# Shaping a nanobody against a GCN5-related N-acetyltransferase

Target, a GCN5-related N-acetyltransferase from Nakamurella: MLIRPAHAGDVPELVVLLDQWGHPQPADVVAAQLADWTQTPNAAYLVAEADGTLVGAVAVAATPHLGRPGRSARIVGLVVRAGQRRTGVGAALVGAAEDRARGWNCDVLELTSSRARDAAHPFYRALGYQDQSDHHARYLREL

Starting nanobody, numbered sequentially along the chain: QVQLQESGGGLVQPGGSLRLSCAASGTISDILAIGWYRQAPGKERELVASILRSGKILYAESVEGRFTISRDNVKNTLYLQMNSLKPEDTAMYYCRDASRLSWGQGTQVTVSS

Co-folded model of the target and the binder:
Amino acid sequence: MLIRPAHAGDVPELVVLLDQWGHPQPADVVAAQLADWTQTPNAAYLVAEADGTLVGAVAVAATPHLGRPGRSARIVGLVVRAGQRRTGVGAALVGAAEDRARGWNCDVLELTSSRARDAAHPFYRALGYQDQSDHHARYLREL
Amino acid sequence: QVQLQESGGGLVQPGGSLRLSCAASGTISDILAIGWYRQAPGKERELVASILRSGKILYAESVEGRFTISRDNVKNTLYLQMNSLKPEDTAMYYCRDASRLSWGQGTQVTVSS
């Protein structure tokens, strides 16, 4: 299994992965999002490839701290192809995201996961992530 | 399960044309993303062209303007018309449903003077 940056040739398989993830997007939107990620400093859109087939993807980006050195990183998306979820693909993608975050001088890697996703919470806990919802509220305003 | 079979490869001179065919055992219009991929010796497989269920078509930059992908939903066949062929187009060509992990045997295209 190879983990590498996504490129434009991956768009048809990324459309399939996002559809399986429950977030279908038109190919033009997927291509535009990939281009935006490619141009963003301290960010990575990585794919897991096995035998010429994409088996998963992760998107991670870093934001600098205010008032202290370093950055925090955030996983904004993690998807594993249907039928591959118990093969270690997700753990390998999170590990690759962590490696990129370390390279950007990040001291933490965080994410938000829907409470409706039964499998996501045990997965991240098994990887050593701590649920912070008792310590922080998430506030949202549409612009 | 829809099965796909490639054909139409061969030996052709630079500047020549070939038409590849991909026969499907079922309904091709239901496939979310179907396309042609190629693998040259010692290189990774790469996308050549794809048609999405919506009808959106994508081409690799290296073939845009020279290759045309199409599908016939009555015959359940995917086509790749390859014009102005160059030696760098020499590869094994695969027809593939992107929702599947498997690859077919492919069809060889050789562009040589």
């Amino acid at each position: 299994m190879l983990i590498r940056p996504a490129h434009a040739g991956d768009v048809p398989e990324l459309v399939v992965l996002l559809d399986q993830w429950g977030h279908p997007q038109p190919a033009d939107v997927v291509a535009a999002q990939l281009a935006d990620w490619t141009q963003t400093p301290n960010a990575a859109y990585l794919v897991a490839e096995a035998d010429g087939t994409l088996v998963g993807a992760v998107a991670v980006a870093a934001t600098p701290h205010l008032g202290r050195p370093g950055r925090s990183a955030r996983i904004v998306g993690l998807v594993v192809r249907a039928g591959q979820r118990r093969t270690g693909v997700g753990a390998a993608l999170v590990g690759a995201a962590e490696d990129r975050a370390r390279g950007w001088n990040c001291d933490v890697l965080e994410l938000t996961s829907s409470r409706a996703r039964d499998a996501a919470h045990p997965f991240y806990r098994a990887l050593g992530y701590q649920d912070q919802s008792d310590h922080h509220a998430r506030y949202l305003r549409e612009l | 399960q829809v099965q796909l079979q490639e054909s139409g490869g061969g030996l052709v001179q630079p500047g020549g044309s070939l038409r590849l065919s991909c026969a499907a055992s079922g309904t091709i219009s239901d496939i979310l993303a179907i396309g042609w991929y190629r693998q040259a010796p010692g290189k990774e497989r790469e996308l050549v062209a794809s048609i999405l269920r919506s009808g959106k078509i994508l081409y690799a930059e290296s073939v845009e303007g020279r290759f045309t992908i199409s599908r016939d939903n009555v015959k359940n066949t995917l086509y790749l018309q390859m014009n102005s062929l160059k030696p760098e187009d020499t590869a094994m060509y695969y027809c593939r449903d992107a929702s599947r992990l498997s690859w077919g045997q492919g069809t060889q295209v050789t562009v040589s003077s």

None of these binders was made or tested, so all structures and effects on binding are predictions.

## CDR2 and CDR3 at the target's P12 helix

The first mutant, L58M in CDR2, ranked about the same as the starting design. Methionine lay against the target's V11 and P12 just as leucine had, suggesting that either nonpolar chain could cover this patch. The starting design remained the current lead.

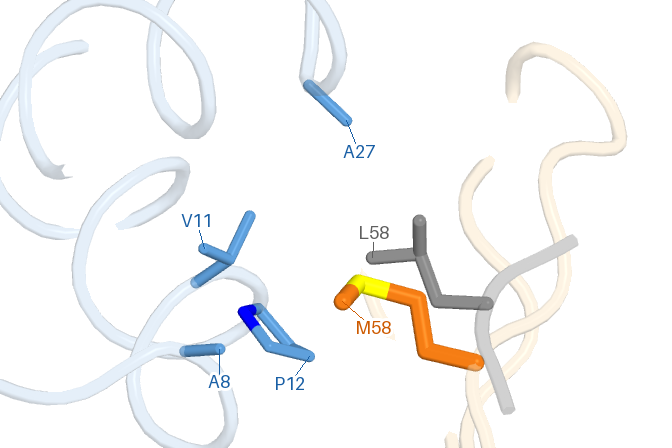
L58M near the target's V11 and P12, with the old side chain in gray, the new one in orange and target residues in blue. Dashes in these pictures mark polar contacts in a single prediction; the discussion ignores those that don't recur across predictions.

A98L in CDR3 was predicted to strengthen binding. Alanine had rested against the target's E13, whereas leucine reached P12, and the backbone hydrogen bond to the target's R81 survived. A proline ring offers a nonpolar surface, so the longer side chain probably found a better partner there. The binder's R45 also gained a salt bridge with the target's D51, but it had done so in L58M without evident benefit. This mutant became the current lead.

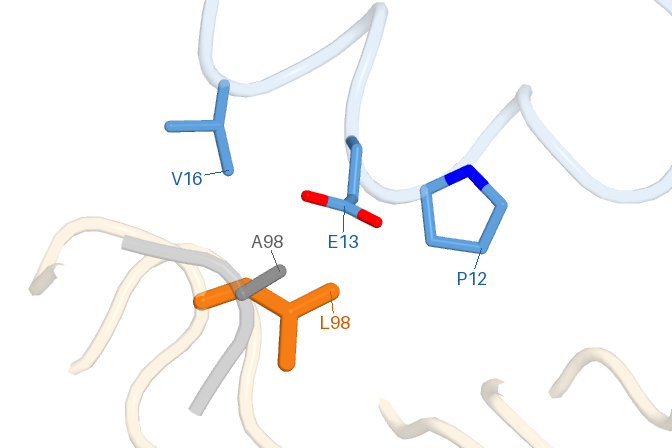
A98L beside the target's P12, E13 and V16.

## The R81 loop and the A27 patch

With L101F, also in CDR3, the nanobody was expected to be a much weaker binder. Leucine had nestled against the target's R81 and Q84, whose side chains have nonpolar stems. The mutant gave no reliable model of the complex, perhaps because a rigid aromatic ring did not suit that space.

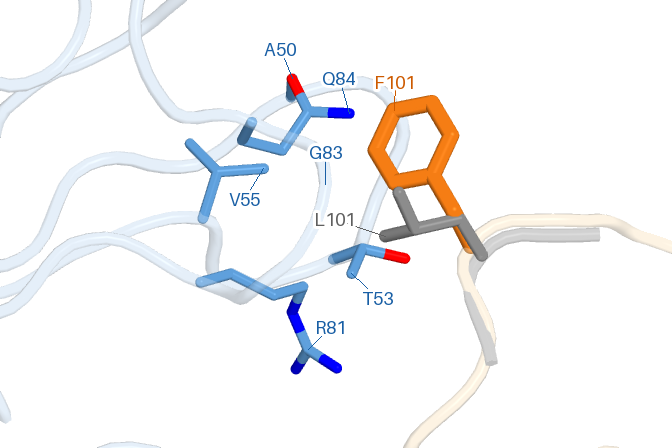
L101F with the target's T53, R81 and Q84.

L52I in CDR2 ranked far worse than the current lead. Leucine had contacted the target's A27, while the isoleucine mutant could not be placed with confidence. Isoleucine is the same size but branches closer to the backbone, which may have been awkward here; the contacts alone did not explain so large a drop.

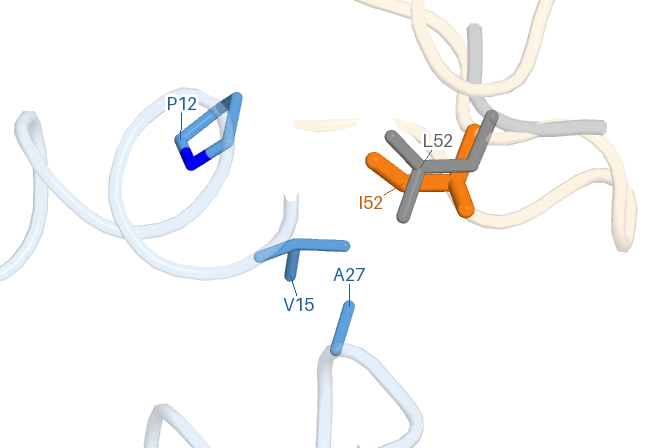
L52I near the target's V15 and A27.

## The helical face from P12 to D19

L98F was predicted to diminish binding sharply. Leucine had supplied the contact with the target's P12, and with phenylalanine no convincing complex emerged. The space beside the helix apparently suited a branched aliphatic chain better than a flat ring.

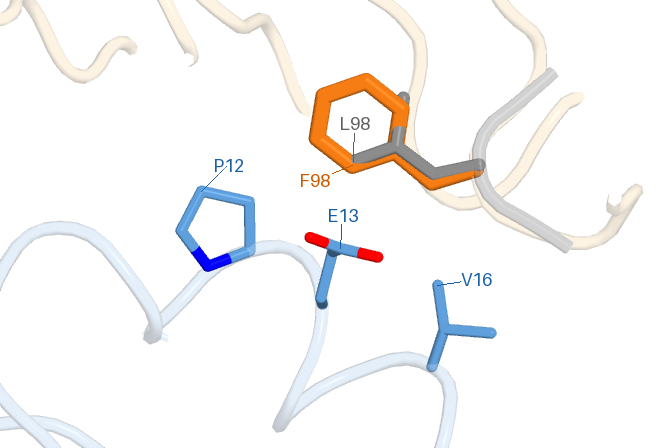
L98F facing the target's P12, E13 and V16.

The CDR1 mutant A33L was a far poorer predicted binder. Alanine had only grazed the target's P12 and V16, which might suggest room to spare, yet leucine left the binding mode unresolved. Its forked end may have been the wrong shape for the gap.

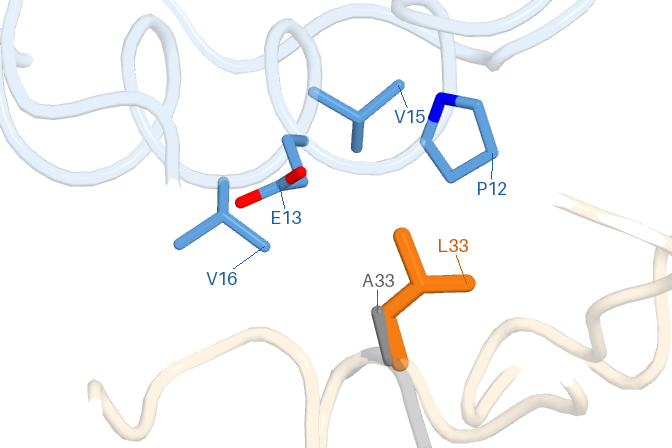
A33L next to the target's P12, V15 and V16.

One position earlier, L32S was predicted to weaken binding greatly. Leucine had covered the target's V16 and D19, and the mutant had no dependable docked structure. Small, polar serine presumably could not replace the hydrophobic contact with valine.

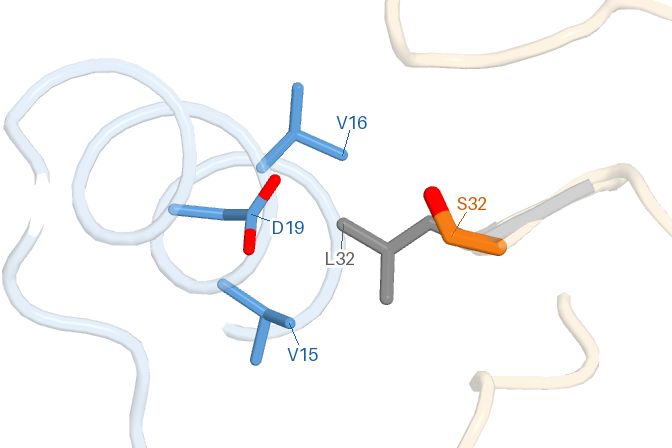
L32S, laid onto the earlier design's pose, with the target's V15, V16 and D19.

L98W ranked far below the current lead. Leucine's fit against the target's P12 gave way to an uncertain placement of the whole nanobody. Together with the phenylalanine result, this suggested a size limit at position 98.

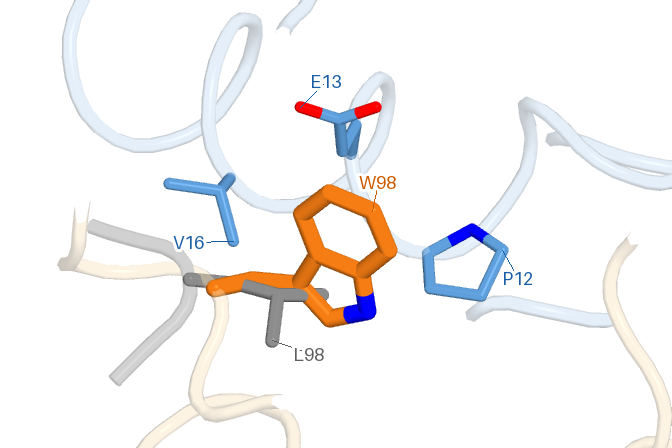
L98W alongside the target's P12, E13 and V16.

The double mutant A33W/S50I was expected to be a much weaker binder. A33 had lightly brushed the target's P12 and V16, and S50 in CDR2 had sat against P12. No credible complex was found. Enlarging two side chains around the same proline may have crowded it, although neither mutation could be blamed individually.

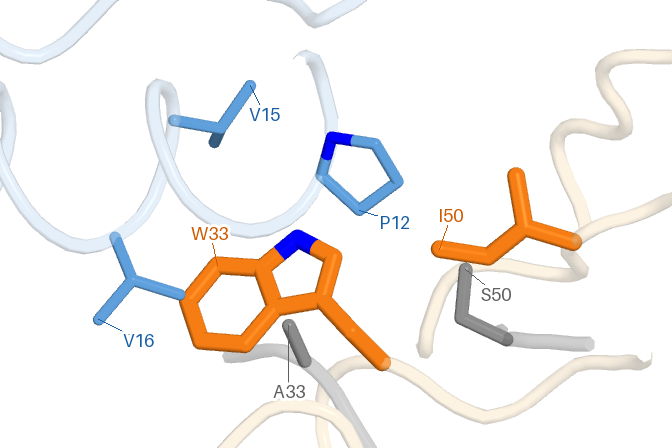
A33W/S50I around the target's P12, V15 and V16.

## CDR3 at R81, with CDR1 and CDR2 along the helix

L101I was predicted to boost binding. Isoleucine kept both of leucine's contacts, with the target's R81 and Q84, and the binder's R96 regained a salt bridge with the target's E13 that the starting design had shown. The different branching may have settled CDR3 more favorably without the bulk of phenylalanine. This mutant, carrying A98L/L101I, became the current lead.

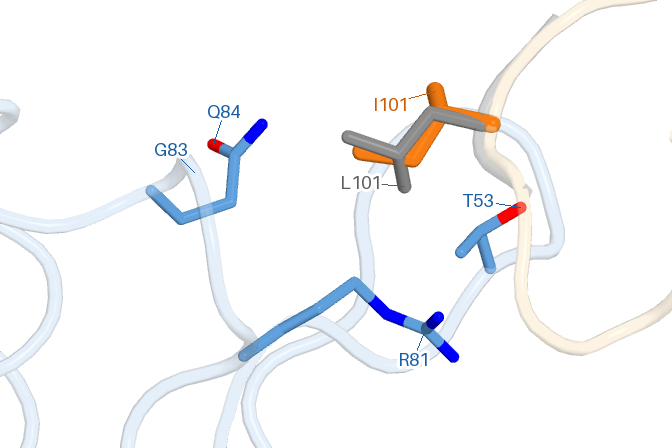
L101I with the target's T53, R81 and Q84.

S50K/S99N ranked far worse. In the current lead, the binder's S50 touched the target's P12, and the backbone of S99 in CDR3 hydrogen-bonded to the target's Q20. The mutant yielded no trustworthy arrangement. A long, charged lysine seemed a poor match for a close contact with proline, but its effect could not be separated from that of asparagine.

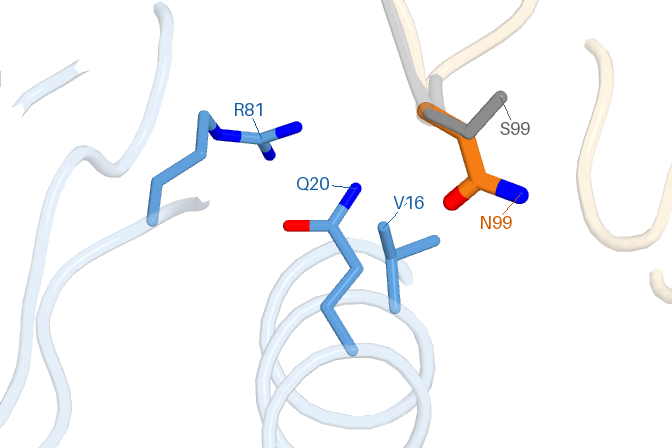
S99N, laid onto the earlier design's pose, near the target's V16, Q20 and R81.

A33M/L58R was a much poorer predicted binder. A33 had made only glancing contact with the helix, while L58 had covered the target's V11 and P12. The mutant could not be docked convincingly. Methionine at 58 had been tolerated, but arginine brought a charge to that nonpolar patch, a plausible cost that this pair did not isolate.

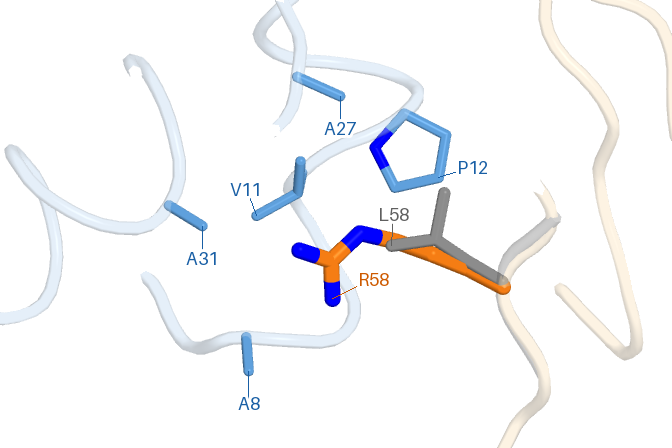
L58R, laid onto the earlier design's pose, by the target's V11, P12 and A27.

For A33D/R96P, binding was predicted to weaken drastically. R96 in CDR3 had formed the salt bridge with the target's E13 and had both hydrogen-bonded to and leaned on the target's T53. Proline lacks arginine's charge and reach and constrains the backbone, while aspartate at 33 put a charge near the target's nonpolar P12 and V16. Either could explain why no well-defined complex formed in the model.

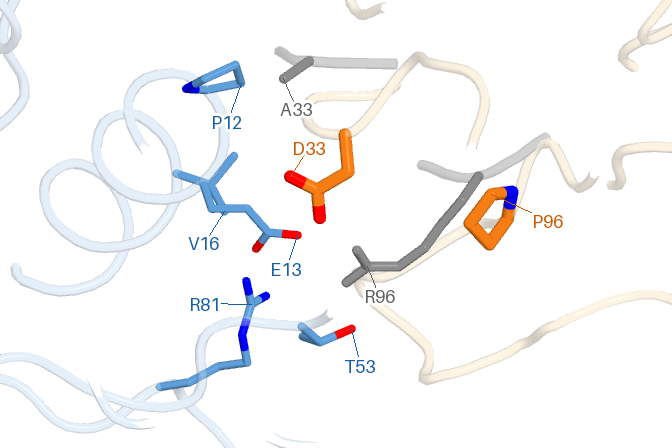
A33D/R96P, laid onto the earlier design's pose, with the target's P12, E13, V16 and T53.

A33M/L52E ranked better than the current lead. Where alanine had scarcely reached the helix, methionine packed against the target's P12 and V15. Position 52 gave up leucine's contact with V15 in the current lead, and glutamate instead lay along the target's P26 and A27, hydrogen-bonding to the A27 backbone. The binder's L47 picked up the target's G9, while R96 lost its hydrogen bond to T53 and I101 its contact with Q84.

Unbranched, flexible methionine may have entered a gap that leucine could not, and glutamate could accept a hydrogen bond, which neither leucine nor isoleucine side chains can. Neither mutation was tried alone, so the credit belonged to the pair. The contrast with A33M/L58R suggested that arginine had been the problem there, or that M33 needed E52 beside it. Both mutations were carried into the current lead.

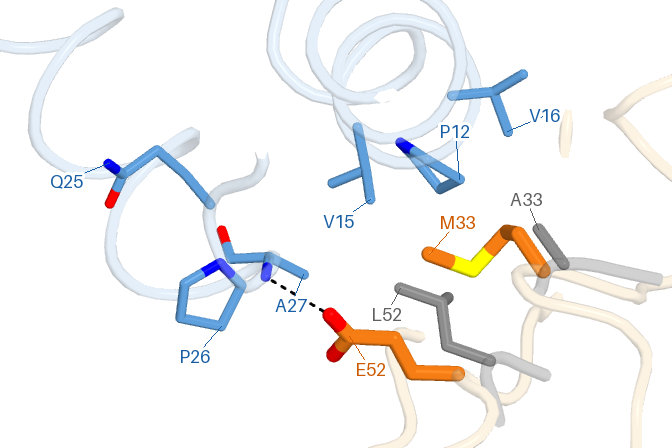
A33M/L52E against the target's P12, V15, P26 and A27.

R100S in CDR3 left predicted binding essentially unchanged. Arginine and serine each only skimmed the target's R81, so this side chain probably contributed little. The current lead kept R100.

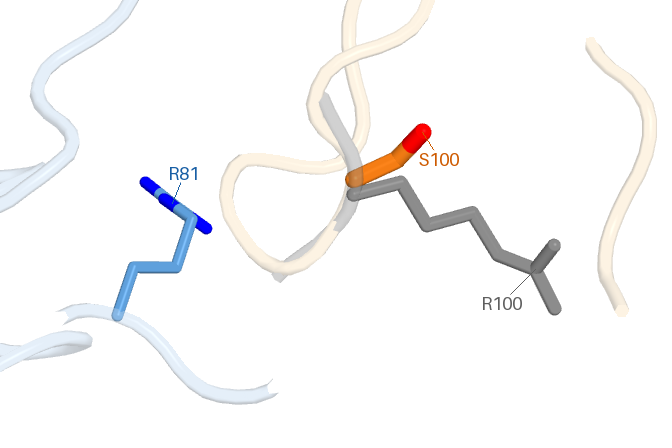
R100S near the target's R81.

## What this target wants from a binder

The best design carried A33M/L52E/L98 and I101 in place of the starting A33, L52, A98 and L101. It ranked far better than the start, although its modelled interface was only moderately confident.

Final nanobody: QVQLQESGGGLVQPGGSLRLSCAASGTISDILMIGWYRQAPGKERELVASIERSGKILYAESVEGRFTISRDNVKNTLYLQMNSLKPEDTAMYYCRDLSRISWGQGTQVTVSS

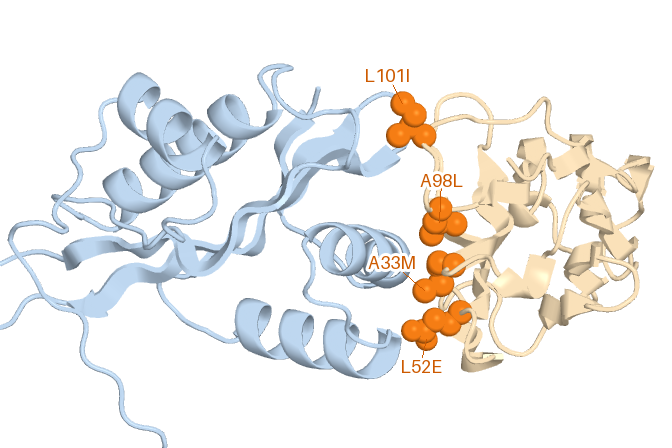
The whole final complex, with the target in pale blue, the binder in pale orange and the side chains that differ from the start as orange spheres.

The predictions favored well-fitted aliphatic side chains along the target's helix: the binder's L32 over V16, M33 over P12 and V15, L98 over P12 and E13, and leucine or methionine at 58 over V11. Framework L47 and a small S50 completed the cover of P12.

Around that core, the favored design placed polar groups against specific partners. Its E52, introduced together with M33, hydrogen-bonded to the target's A27 backbone, K56 paired with D28, and R96 paired with E13. The CDR3 backbone at 98 and 99 bonded to the target's R81, against which isoleucine was the preferred residue at 101, and framework W103 engaged the target's D51 and T53.

The predictions argued against aromatic rings at 98 or 101, serine at 32, leucine at 33 and isoleucine at 52. Bulky or charged residues at 50, tryptophan or aspartate at 33, arginine at 58, proline at 96 and asparagine at 99 were also suspect, though they appeared only in double mutants.